# A minibinder for a DUF1653 domain-containing protein

The target was a DUF1653 domain-containing protein from *Bacillus thuringiensis*.

Target sequence: MTIYKNHKGNLYRVLQDQLDSTLRGLADKLGKAPAFTATHTETKEEIEVFATQTRLLEIPFYSVDEQHSKNGLVLYEDLEGKKWVRPYRMFHESFFKDGKFVKRYKKMKQEEMFEMMKKHPYVFKQT

Starting binder sequence: SEEEEEELEEDIEELREIIEILRGLIREYRRNGNSPFSKRTLRRLMAIFSAANRKLRELLRRQ

Every structure and binding outcome described here came from computation rather than experiment.

## 1. R40→H and L45→W

On binder helix 2, R40 hydrogen-bonded to target Q18, and L45 rested against target T22 and L23. With R40→H and L45→W, the binder was predicted to hold the target more loosely. No reliable pose emerged, but histidine may have lacked the reach and tryptophan the room.

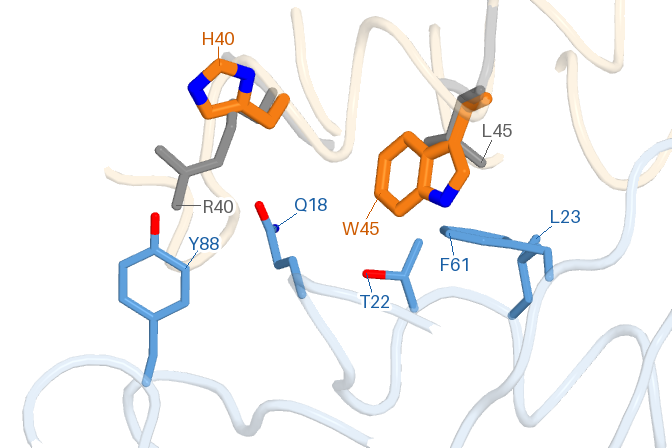
R40→H and L45→W overlaid on the earlier pose, with old side chains gray, new ones orange and target Q18, T22 and L23 blue. These views use one predicted model apiece and draw its polar contacts as dashes; the description keeps to bonds found in a majority of the models.

## 2. I21→V, R44→L and A52→P

On binder helix 1, I21 touched target L26 and K29; on helix 2, R44 engaged target Q18 and F61, and A52 met target L57. The substitutions put predicted binding below that of the starting design. The mutant's placement was uncertain, though proline could have disrupted helix 2.

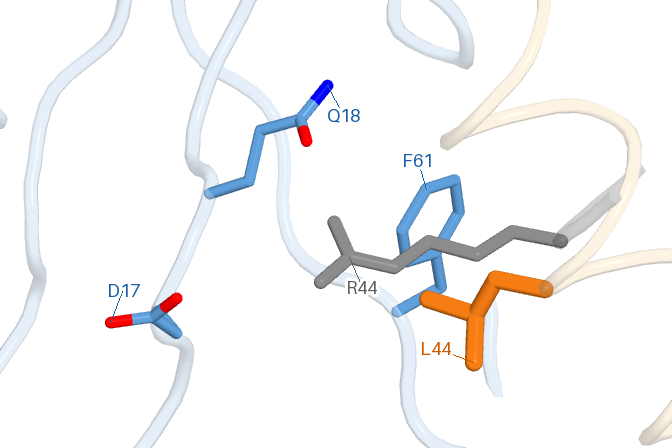
R44→L overlaid on the earlier pose, near target Q18 and F61.

## 3. D11→Q and L15→K

On helix 1, D11 formed a salt bridge with target R55, and L15 lay against target L56 and L57. Predicted binding fell sharply. Without a dependable pose, loss of the charge pair and a lysine among leucines were only plausible causes.

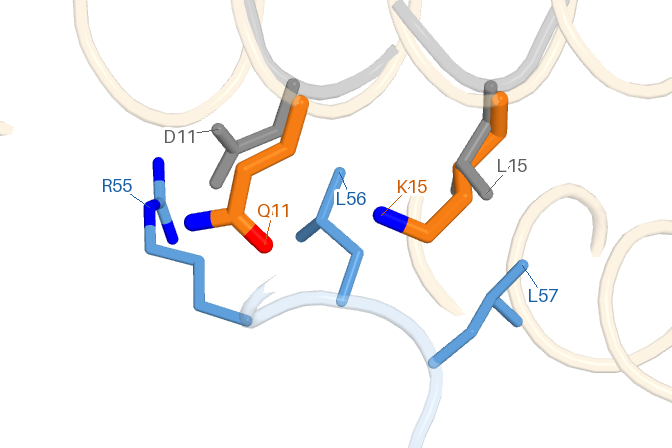
D11→Q and L15→K overlaid on the earlier pose, near target R55, L56 and L57.

## 4. I21→E and A47→F

I21 lay against target L26 and K29, while A47 on helix 2 had no lasting partner. This mutant was predicted to bind more tightly and became the working design. E21 kept both neighbours, and F47 reached target F61. Aromatic packing and an acid near lysine could each have helped.

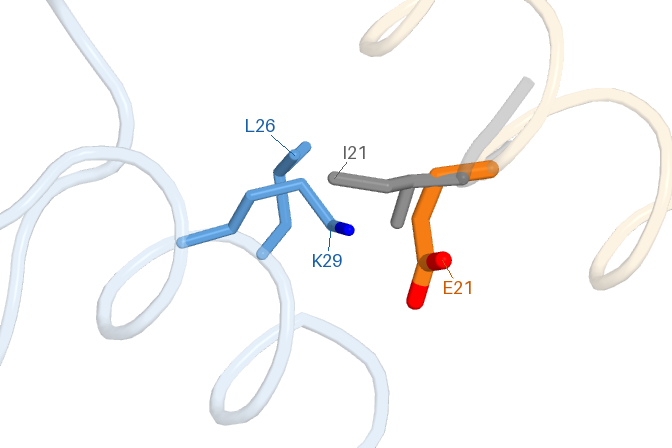
I21→E beside target L26 and K29.

## 5. E21→Q, R40→H and I48→T

E21 touched target L26 and K29, R40 hydrogen-bonded to target Q18 and Y88, and I48 on helix 2 met target F61. Computed binding dropped far below that of the working design. The complex could not be placed reliably; losses of charge, reach and hydrophobic surface were all possible causes.

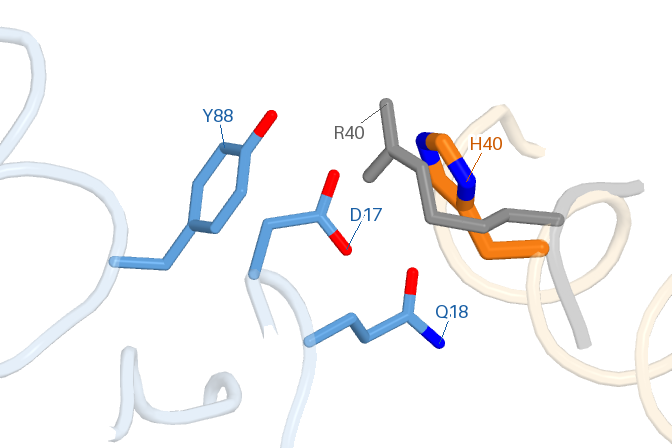
R40→H overlaid on the earlier pose, near target Q18 and Y88.

## 6. E21→R and A51→V

E21 sat against target L26 and K29, and A51 on helix 2 grazed target L57. Predicted binding declined. V51 reached target I59, but R21 only brushed target G25 and L26, perhaps repelled by target K29.

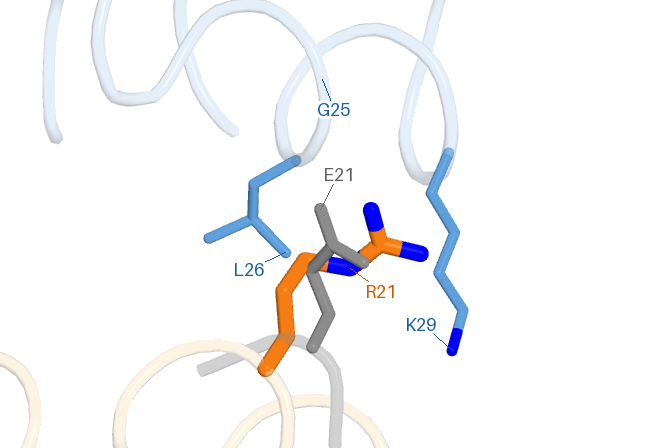
E21→R beside target G25, L26 and K29.

## 7. Y29→S and F37→I

Y29 on helix 1 hydrogen-bonded to target T22, and F37 on helix 2 contacted target Q18 and Y88. The mutant was predicted to bind much like the working design, which was retained. S29 made no lasting contact, but I37 met target T22 and binder T41 bonded to target D20. Gains apparently offset losses.

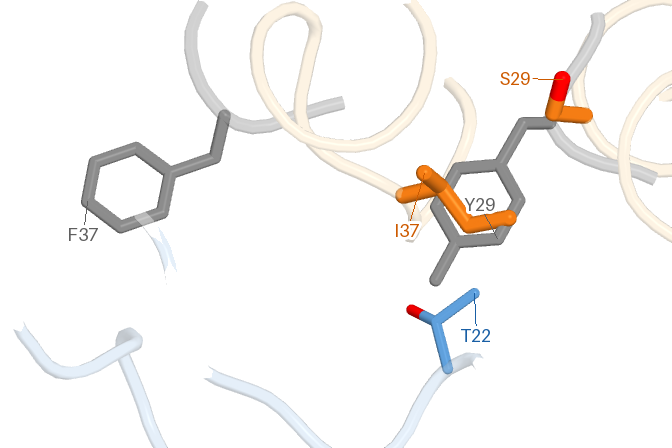
F37→I and Y29→S near target T22, with the old binder overlaid on the new pose.

## 8. D11→F and R44→S

D11 paired with target R55, while R44 touched target Q16 and F61 and bonded to the target backbone at Q18. The substitutions left predicted binding far weaker. F11 touched target R55 and L56 without a salt bridge, and S44 scarcely reached target F61. Either loss could have been costly.

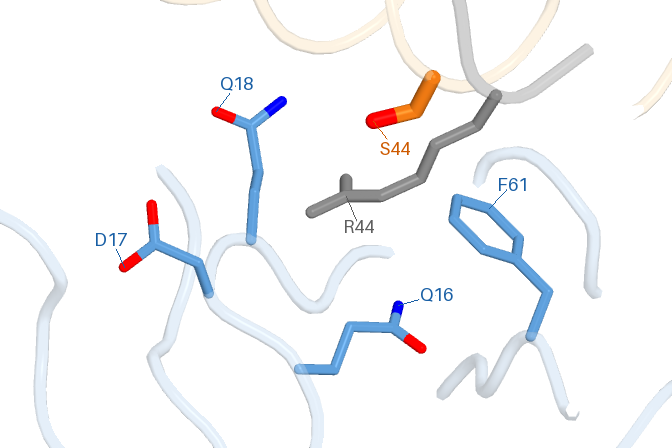
R44→S beside target Q16, Q18 and F61.

## 9. D11→E and E21→D

D11 bridged to target R55, and E21 lay along target L26 and K29. Modelled binding went down. E11 preserved its salt bridge and D21 formed one with target K29, although it left target L26. With charges unchanged, side-chain length seemed to matter.

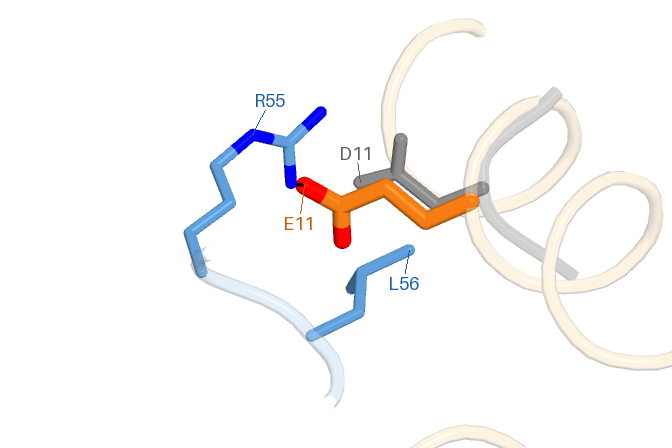
D11→E beside target R55 and L56.

## 10. D11→V and F47→W

D11 engaged target R55 and L56, and F47 rested on target F61. This binder was predicted to hold far more loosely. V11 kept only target L56, and W47 met target I59 instead of F61. The missing charge pair and displaced ring probably shared the cost.

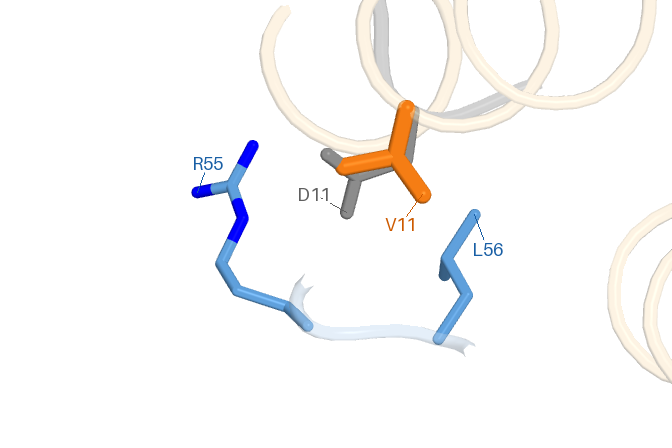
D11→V near target R55 and L56, with the old binder overlaid on the new pose.

## 11. F37→M and T41→K

F37 touched target Q18 and Y88; one turn along, T41 bonded to target Q18 and touched target T22. Expected binding fell relative to the working design. K41 gained a salt bridge to target D20, and M37 still touched target Q18. The new bridge may not have repaid the hydrogen bonds and packing surrendered.

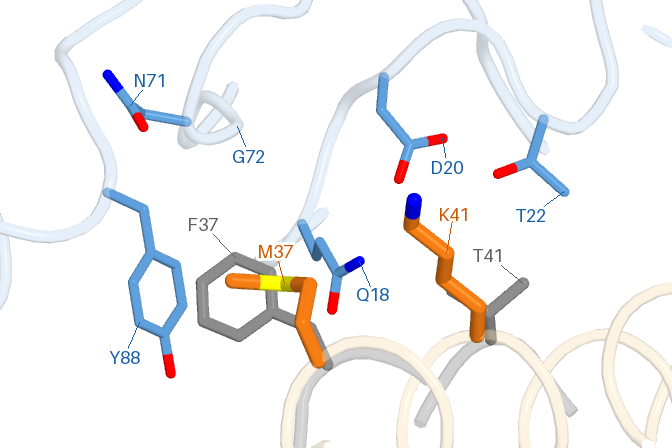
F37→M and T41→K beside target Q18, D20, T22 and Y88.

## 12. D11→Y and R44→I

D11 paired with target R55, and R44 spanned target Q16, Q18 and F61. Predicted binding dropped steeply. Y11 lay against target R55 and L56, and I44 against target Q18. Such packing seemed a poor replacement for the salt bridge and backbone hydrogen bond.

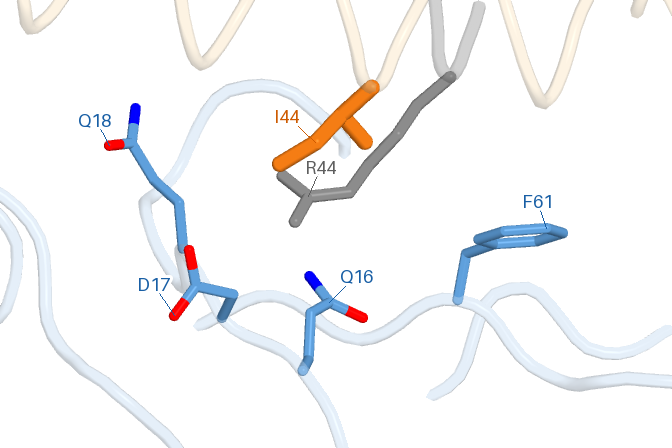
R44→I beside target Q16, Q18 and F61.

## 13. I18→Y and E21→D

On helix 1, I18 touched target L30, and E21 touched target L26 and K29. The mutant was predicted to bind less tightly. Y18 met target L26 and T54, and D21 bridged to target K29, but binder R40 and R44 lost hydrogen bonds to target Y88 and Q18, respectively. The bulky tyrosine may have shifted the binder.

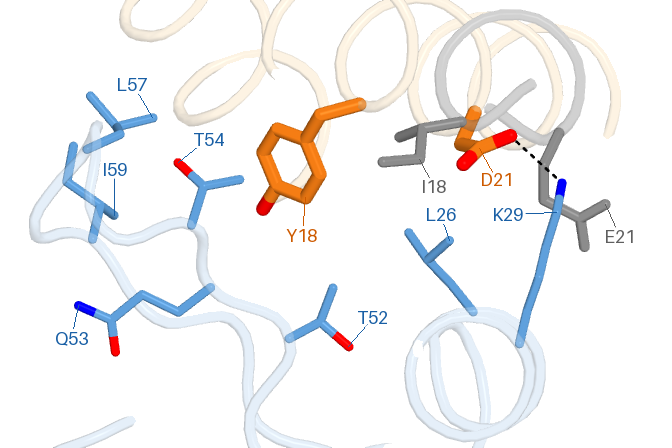
I18→Y and E21→D beside target L26, K29 and T54.

## 14. R44→A and F47→Y

Both R44 and F47 touched target F61, with R44 also reaching target Q16 and Q18. Computed binding came out below that of the working design. A44 only grazed target L23, and Y47 moved to target I59. Withdrawal from target F61 was a plausible cause.

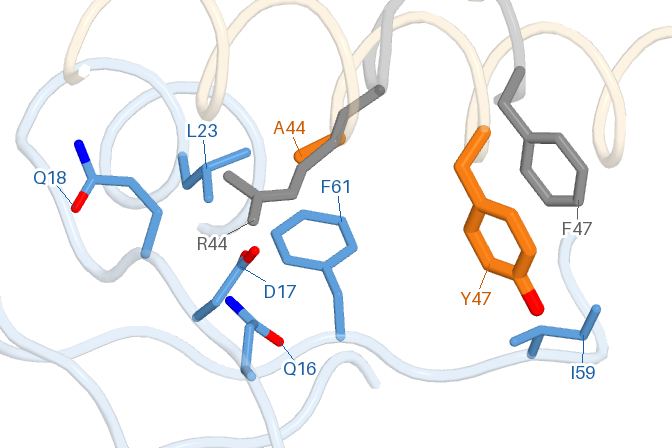
R44→A and F47→Y beside target Q18, L23, I59 and F61.

## 15. E17→M, F37→Q and R44→M

E17 on helix 1 had no stable contact, F37 met target Q18 and Y88, and R44 met target Q16, Q18 and F61. Predicted binding rose, and all three substitutions entered the working design. M17 lay across target L26, K29 and L30, Q37 touched target N71, and M44 reached target L23. Flexible, nonpolar methionines probably suited these leucines, although no substitution was tested alone.

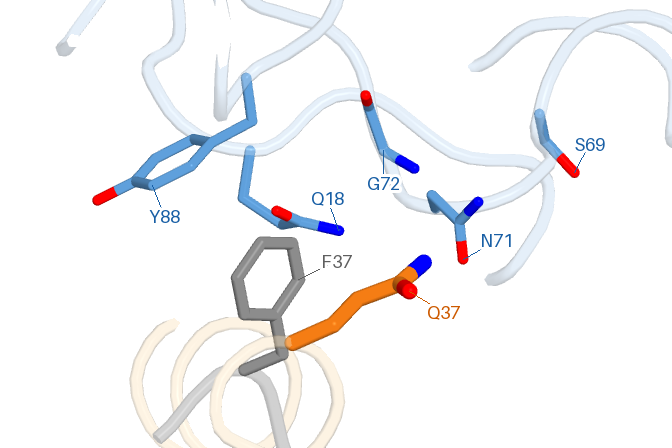
F37→Q beside target Q18, N71 and Y88.

## 16. E14→K and R40→I

E14 on helix 1 touched target L30 and L56 and hydrogen-bonded to target T54; R40 bonded to target Q18 and Y88. A looser hold on the target was predicted. Both replacements kept the packing but lost the hydrogen bonds, and binder M17 left target L26 and L30. The polar contacts may have helped seat the helices.

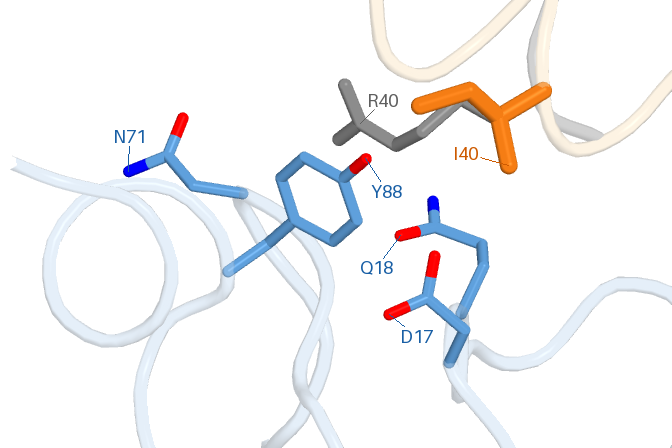
R40→I beside target Q18 and Y88.

## 17. Y29→S and T41→R

Y29 hydrogen-bonded to target T22, which T41 also touched while bonding to target Q18 and D20. Predicted binding exceeded that of the working design, and both substitutions were kept. S29 again had no steady partner, but R41 formed a salt bridge with target D20 and both touched and hydrogen-bonded to target T22. Arginine apparently took over the tyrosine's role, which the earlier lysine had not, though the accompanying substitutions differed.

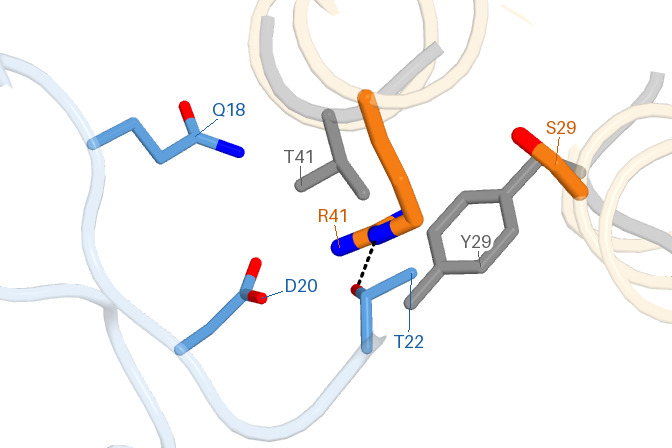
T41→R and Y29→S beside target Q18, D20 and T22.

## What the target favored

Mutant 17 was the best design, predicted to bind far more tightly than the start, with a confidently modelled interface. It carried E17→M, I21→E, Y29→S, F37→Q, T41→R, R44→M and A47→F.

Final binder sequence: SEEEEEELEEDIEELRMIIEELRGLIRESRRNGNSPQSKRRLRMLMFIFSAANRKLRELLRRQ

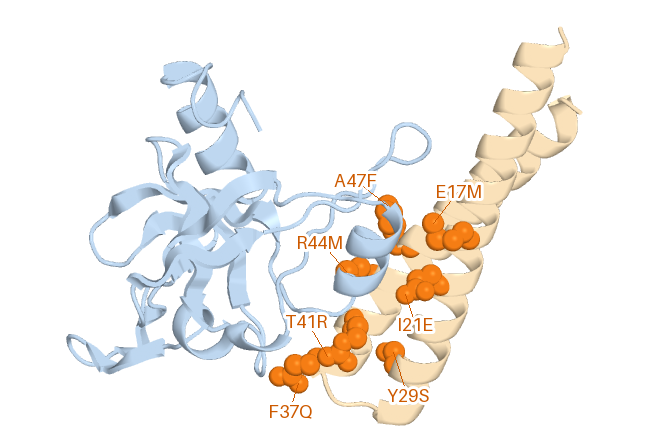
The final complex, with the target pale blue, the binder pale orange and side chains that differ from the start as orange spheres.

On binder helix 1, the predictions favored a hydrophobic strip between two acids. L15, M17 and I18, joined by E14, covered target L26, L30, L56 and L57, while D11 paired with target R55 and E21 with target K29. Every mutant lacking an acid at position 11 fared far worse, and glutamate was the only replacement at position 21 to accompany a gain.

On helix 2, they favored long polar side chains followed by nonpolar ones. R40 bonded to target Q18 and Y88, and R41 to target D20 and T22. M44, L45, F47 and I48 covered target T22, L23, I59, P60 and F61. Neither position 29 nor position 37 appeared to need an aromatic ring.

The predictions disfavored replacing binder R40, shrinking position 44 to serine or alanine, enlarging I18, L45 or F47, placing lysine at 14, 15 or 41, and putting proline in helix 2. Because substitutions always came in groups, each preference remained an inference. New salt bridges did not ensure better predicted binding; the design that fared best combined them with hydrogen bonds and packing.